# Recognizing a charged helical surface: an antibody against Gp62

This site on Gp62 mixes lysines, arginines and polar amides with exposed aliphatic side chains, spread over helices and their connecting loops. The chemical problem is to cover the nonpolar groups without stripping the charged and polar ones of water and leaving them unpartnered.

Target sequence: MSQFPERLKYLRKENLLTQKEIANLLNIQRVTYSHYETGRSQPSIDTLILLSNIFDCSIDYLVGISDNKKKV

Starting antibody Fv: VH: QVQLVQSGAEVKKPGASVKVSCKASGYSFRRYQLTWVRQAPGQGLEWMGWISPRFGMTNYAQRLQGRVTMTTDTSTSTAYMELRSLRSDDTAVYYCARLPPYAGDDDYDVENPWGQGTLVTVSS VL: DIQMTQSPSSLSASVGDRVTITCRASQSVYDDLNWYQQKPGKAPKLLISAASFLQSGVPSRFSGSGSGTDFTLTISSLQPDDFATYYCQQEVGSTTTFGQGTKLEIK

The predicted pose of the binder on its target:
Amino acid sequence: MSQFPERLKYLRKENLLTQKEIANLLNIQRVTYSHYETGRSQPSIDTLILLSNIFDCSIDYLVGISDNKKKV
Amino acid sequence: QVQLVQSGAEVKKPGASVKVSCKASGYSFRRYQLTWVRQAPGQGLEWMGWISPRFGMTNYAQRLQGRVTMTTDTSTSTAYMELRSLRSDDTAVYYCARLPPYAGDDDYDVENPWGQGTLVTVSS
Amino acid sequence: DIQMTQSPSSLSASVGDRVTITCRASQSVYDDLNWYQQKPGKAPKLLISAASFLQSGVPSRFSGSGSGTDFTLTISSLQPDDFATYYCQQEVGSTTTFGQGTKLEIK
């Protein structure tokens, strides 16, 4: 299992955003977003790109391959 | 303390436009989405749309597409709602509010401030 | 769009009564439903979020239940301050809708 659900939740809370606020930014239902944080489902590549931009972090950090947040 | 203070009542003729302001204080204006809701006399609440100051995004009720524009000025912590091509059935009290978003496991002692409302009367 | 239908449109009740107001969604809104109280000339006040989460400062006689399409607001023992209009609101997607309202009057 990837670290993505845990990192996603960490990044959202670090940015002081609710699940509803993030879901609005992604133009999805709050429950759909909630499943990303529990690991019940995984986002599309396009959604990962949006999340990387919202959090201003690298995709590698977001999916748990790297501990380095900086975008390349 | 969190406050939303709206501009004063307006009387307009059909075909005109109105722009209602909503000045926020007591919280980080950029961080929260702001919603506009209206209520015609003796009627229920009607959602008009929301705006995210931080991300510059809006979403409008389908019935109002093409007639409504929501904007913000983060330097003054003020949101604006403009409704064009006014009709008599646009007579209503217009509210701005920071509606509480649901987020599952988050702490939701979240304030739900509403502006005091702005009466817009459209009459010939 | 998701329609929210409240029942009843109005009701009369006495102080001390147990009151229930229902809200039905045209499709599942999960738990993404709020209840508001509004008194004449005032902005609405949030009572309950997430179908059942009671807000700070709201009396414990208010409760909410339900999920999916069917929701209930209950006032266990009606007080004089509770005469108002009540609205449900769904926020499951990026848009939202309110129910048409339920006016609660003193008998």

Residues are numbered sequentially along each chain, not by an antibody convention. The structures are predictions, and every verdict on binding is calculated from them rather than measured. Each trial modifies the incumbent, the best design so far, and is compared with it.

## Trial 1

Heavy-chain Y102K + light-chain Y30F leaves predicted affinity essentially unchanged. In CDR-H3, lysine still lies against target R30, as tyrosine does, but brings like charges together. In CDR-L1, phenylalanine keeps the contact with target V31 without a hydroxyl. Elsewhere, heavy-chain F55 gains contact with target L17, possibly offsetting some repulsion. The starting design remains the incumbent.

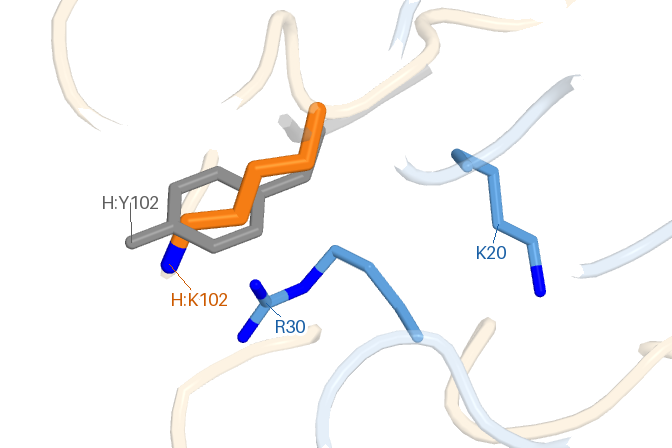
Heavy-chain Y102K near target K20 and R30, with the old side chain gray, the new one orange and target residues blue. Throughout, dashed lines are the polar contacts of just the one model drawn; a bond that most other predictions lack is treated as absent in the text.

## Trial 2

With heavy-chain Y108D + light-chain V92L, the design ranks about level and is not retained. Neither residue at CDR-H3 position 108 touches the target steadily. Leucine in CDR-L3 preserves the main-chain hydrogen bond to target R30 and reaches target Q29, while light-chain S94 loses its bond to target N27.

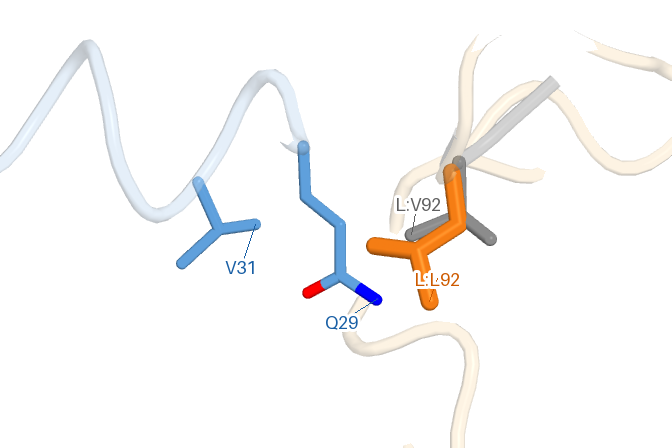
Light-chain V92L near target Q29 and V31.

## Trial 3

Light-chain V92A is expected to enhance affinity and becomes the incumbent. Alanine makes the same main-chain bond to target R30 as valine and leucine, so this CDR-L3 interaction needs no large side chain. Heavy-chain R54 also gains a hydrogen bond to the backbone of target N15. That distant bond appears in trial 1 too, and the contacts do not clearly explain the gain.

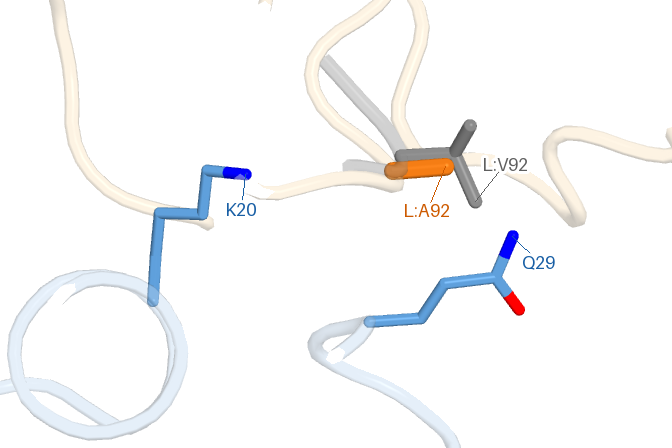
Light-chain V92A near target K20 and Q29.

## Trial 4

Heavy-chain F55T + P101V ranks far lower and is discarded. In the incumbent, F55 of CDR-H2 covers a hydrophobic patch formed by target L17, L25 and I54, while P101 of CDR-H3 rests against target T18. The variant cannot be placed reliably. Small, polar threonine probably covers the patch poorly, and valine may loosen the loop, but their effects are not separated.

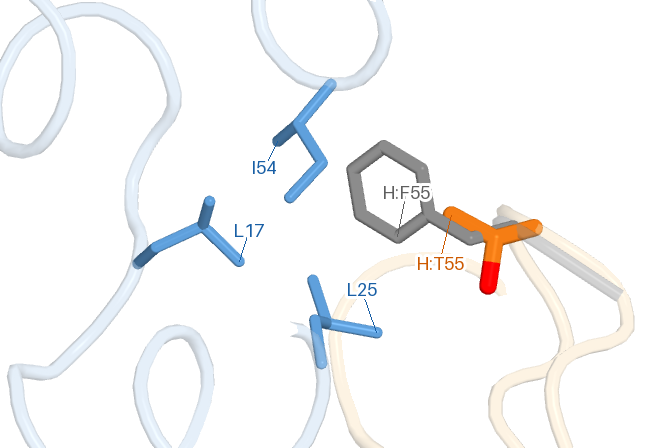
Heavy-chain F55T laid onto the earlier design's pose, with target L17, L25 and I54.

## Trial 5

Heavy-chain Y108W is predicted to be tolerated, without displacing the incumbent. Tyrosine at this CDR-H3 position now touches target T18, whereas tryptophan finds no steady partner. The contact therefore seems dispensable.

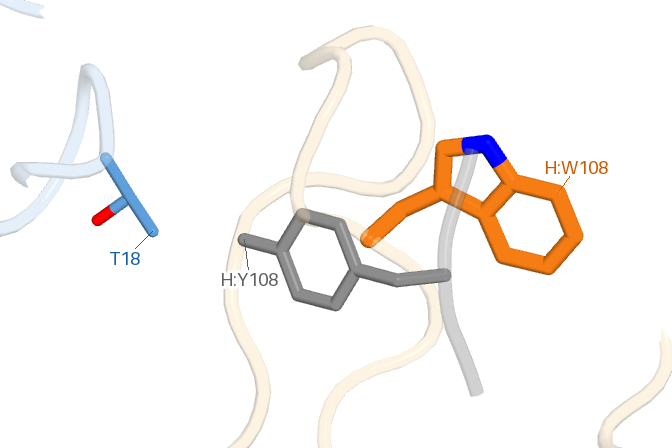
Heavy-chain Y108W near target T18.

## Trial 6

The modelled interface deteriorates sharply with heavy-chain Q33R + W50H, and the pair is dropped. Q33 in CDR-H1 hydrogen-bonds to target N24 and the backbone of target E21, and W50 in CDR-H2 also lies against N24. No dependable binding geometry emerges for the variant. Arginine may be too long for this spot despite the nearby glutamate, although the histidine could also be responsible.

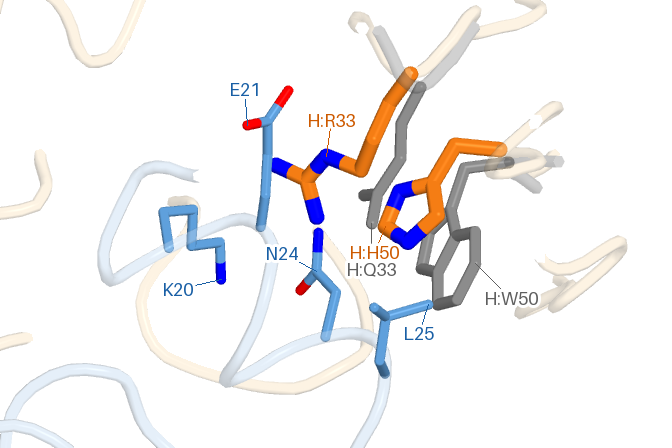
Heavy-chain Q33R + W50H laid onto the earlier design's pose, with target K20, E21, N24 and L25.

## Trial 7

Light-chain Y30F + S94R has little effect on predicted affinity, so the incumbent stays. Phenylalanine again meets target V31. In CDR-L3, serine hydrogen-bonds to target N27, which arginine only grazes. The salt bridge from heavy-chain D106 to target R12 and the main-chain bond from light-chain A92 to target R30 also disappear. The contacts do not explain why these losses cost so little.

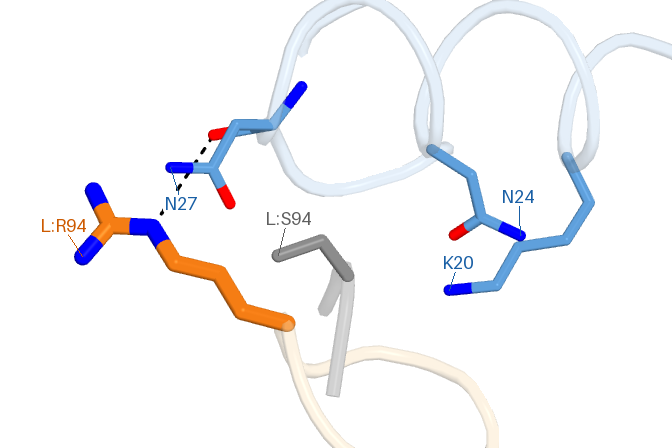
Light-chain S94R near target K20, N24 and N27.

## Trial 8

Heavy-chain R54G + light-chain Y30I is expected to reduce affinity and is set aside. Glycine removes the CDR-H2 side chain that hydrogen-bonds to target N15, and isoleucine replaces the ring against target V31. The variant's placement is uncertain. Since isoleucine is a chemically reasonable partner for valine, losing arginine is the more plausible cause, though it is not tested alone.

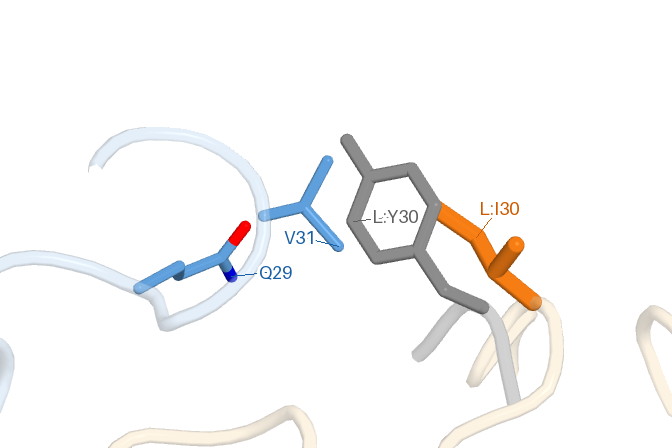
Light-chain Y30I near target Q29 and V31.

## Trial 9

For heavy-chain W50V, the ranking hardly moves, and tryptophan stays. Valine only brushes target N24, against which the indole rests, so a large ring seems unnecessary here. This shifts suspicion in trial 6 toward Q33R, although histidine need not behave like valine.

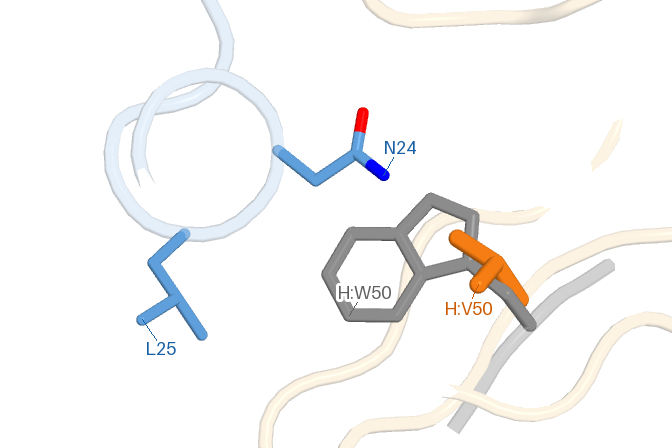
Heavy-chain W50V near target N24 and L25.

## Trial 10

Light-chain Y30P + S94T is predicted to be tolerated but offers no advantage, and is not kept. Proline maintains contact with target V31, suggesting that aromaticity is optional. Threonine gives up serine's hydrogen bond and lies against target N27 and I28. The antibody shifts, losing the light-chain A92 bond to target R30 while heavy-chain R31 gains one to the backbone of target L16. These changes may roughly cancel.

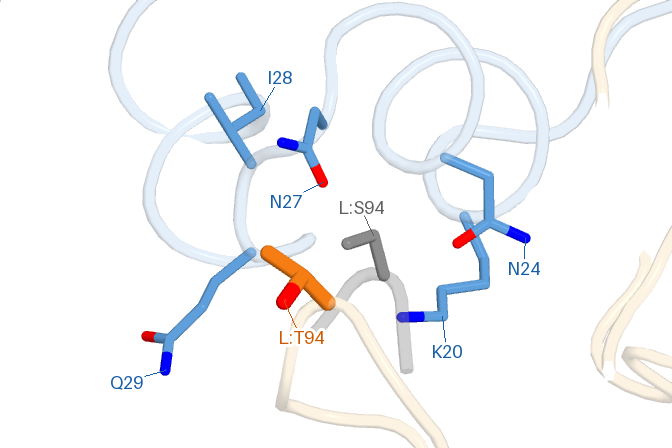
Light-chain S94T near target K20, N24, N27, I28 and Q29.

## Trial 11

Heavy-chain M57Y + light-chain Q27Y ranks alongside the incumbent, which is retained. In CDR-H2, tyrosine takes over methionine's contact with target L25, consistent with either side chain supplying nonpolar surface. In CDR-L1, glutamine's glancing contact with target Q29 vanishes at no evident cost.

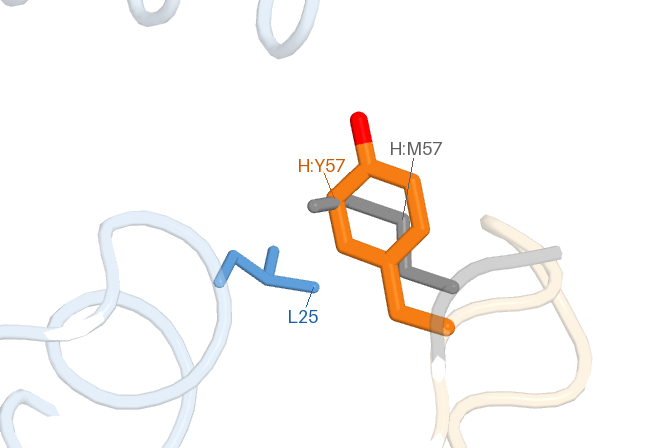
Heavy-chain M57Y near target L25.

## Trial 12

With heavy-chain Q33F + D107L, the modelled interface improves, and both replacements are carried forward. Phenylalanine surrenders glutamine's hydrogen bonds but still lies against target E21 and N24 and now reaches L25. It plausibly extends the hydrophobic cover supplied by heavy-chain F55. Neither aspartate nor leucine at CDR-H3 position 107 contacts the target steadily here, but leucine could influence the loop, so the credit belongs to the pair.

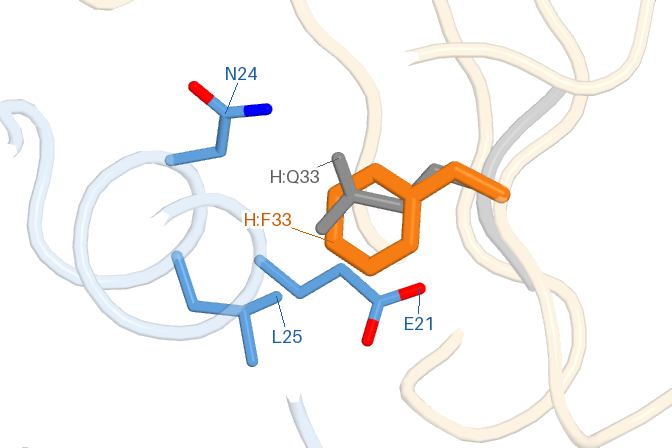
Heavy-chain Q33F near target E21, N24 and L25.

## Trial 13

Heavy-chain F55P is predicted to be severely damaging and is rejected. With the ring over target L17, L25 and I54 gone, the model finds no trustworthy arrangement of the complex. Proline may also distort CDR-H2, but the explanation that fits threonine in trial 4 as well is that this patch needs a large hydrophobic side chain.

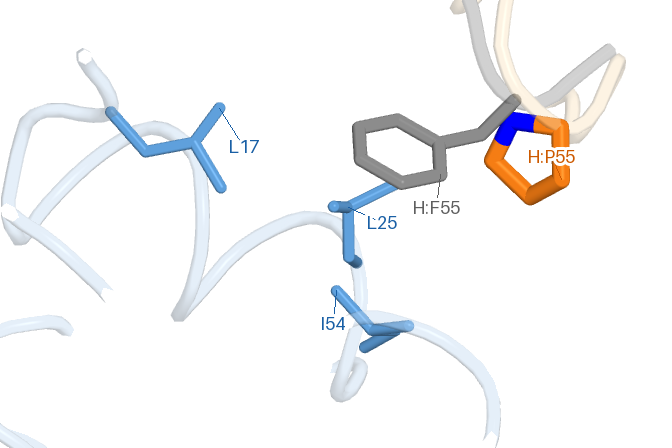
Heavy-chain F55P near target L17, L25 and I54.

## Trial 14

Heavy-chain D105Y ranks lower, leaving aspartate in place. The CDR-H3 carboxylate forms salt bridges with target K9 and R12, whereas tyrosine makes no lasting contact. Heavy-chain Y102 and A103 also lose touch with target R30 and T18, respectively. The charge pairing appears to help hold the loop against the target.

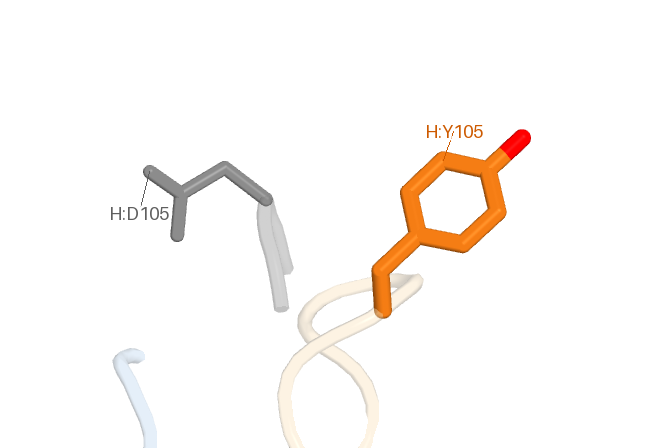
Heavy-chain D105Y with the old binder laid onto the new pose, where no target residue is close enough to be drawn.

## Trial 15

Heavy-chain D106E + light-chain G93T is predicted to be advantageous and becomes the incumbent. In CDR-H3, aspartate pairs with target R12 and K13, while the longer glutamate pairs with K9 and R12. In CDR-L3, threonine keeps glycine's backbone hydrogen bond to target K20 and adds contact with Q29. Heavy-chain D105 now touches target T18 and bonds to the backbone of Q19, and heavy-chain L107 reaches target L16. CDR-H3 may be better seated, but neither replacement can be credited alone.

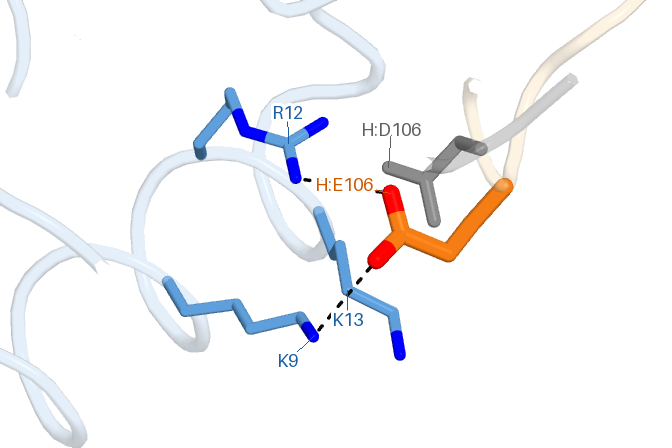
Heavy-chain D106E near target K9, R12 and K13.

## Trial 16

Predicted affinity falls with heavy-chain P100L, which is not adopted. Proline has no steady target contact, while leucine reaches target K20. However, heavy-chain P101 and D105 lose target T18, heavy-chain Y102 loses target R30, and D105 approaches the like charge of target E37. Proline probably serves by shaping CDR-H3, a role that a new contact does not make up for.

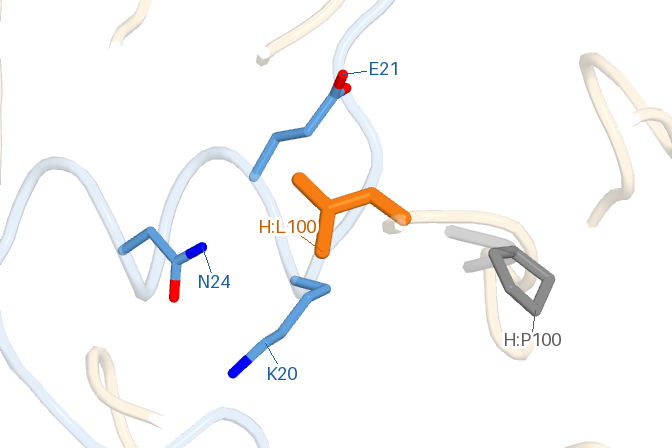
Heavy-chain P100L near target K20, E21 and N24.

## Trial 17

Heavy-chain E106D + light-chain D32Y is expected to reduce affinity greatly and is rejected. The first replacement shortens the side chain paired with target K9 and R12; the second removes a CDR-L1 salt bridge to target R30. The resulting complex cannot be modelled with confidence. Earlier incumbents accommodate aspartate at heavy-chain position 106, so D32Y is the likelier cause, though it is not isolated.

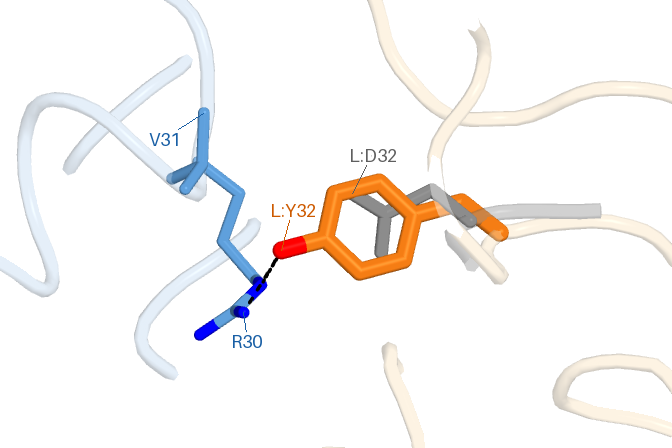
Light-chain D32Y near target R30 and V31.

## What the target wants from a binder

The best design comes from trial 15 and carries heavy-chain Q33F + D106E + D107L with light-chain V92A + G93T. It ranks far higher than the start, and its interface is predicted with confidence.

Final sequence: VH: QVQLVQSGAEVKKPGASVKVSCKASGYSFRRYFLTWVRQAPGQGLEWMGWISPRFGMTNYAQRLQGRVTMTTDTSTSTAYMELRSLRSDDTAVYYCARLPPYAGDELYDVENPWGQGTLVTVSS VL: DIQMTQSPSSLSASVGDRVTITCRASQSVYDDLNWYQQKPGKAPKLLISAASFLQSGVPSRFSGSGSGTDFTLTISSLQPDDFATYYCQQEATSTTTFGQGTKLEIK

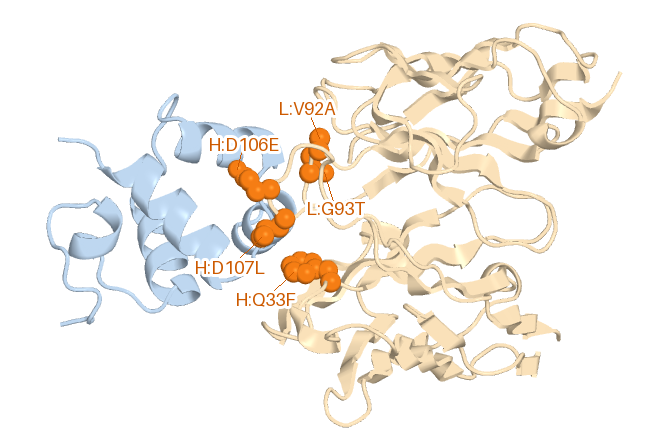
The final complex, with the target pale blue, the binder pale orange and side chains that differ from the start as orange spheres.

The predictions favor hydrophobic cover flanked by complementary charge. Heavy-chain F55 spans target L17, L25 and I54, with heavy-chain F33 and M57 also against L25 and heavy-chain L107 along target L16, L17 and T18. Carboxylates suit the basic residues: heavy-chain D105 and E106 face the target's K9 and R12 region, and light-chain D31 and D32 pair with target R30.

They also favor keeping heavy-chain P100, probably for loop shape, and, less certainly, heavy-chain R54 as a hydrogen-bond donor to target N15. CDR-L3 meets target K20 and R30 through its backbone, with alanine preferred at light-chain position 92. Heavy-chain positions 50, 57 and 108 and light-chain positions 30 and 94 appear more permissive.

The changes to avoid are a small residue at heavy-chain position 55, leucine in place of heavy-chain P100 and loss of the heavy-chain D105 carboxylate. Paired trials also caution against arginine at heavy-chain position 33 and tyrosine at light-chain position 32.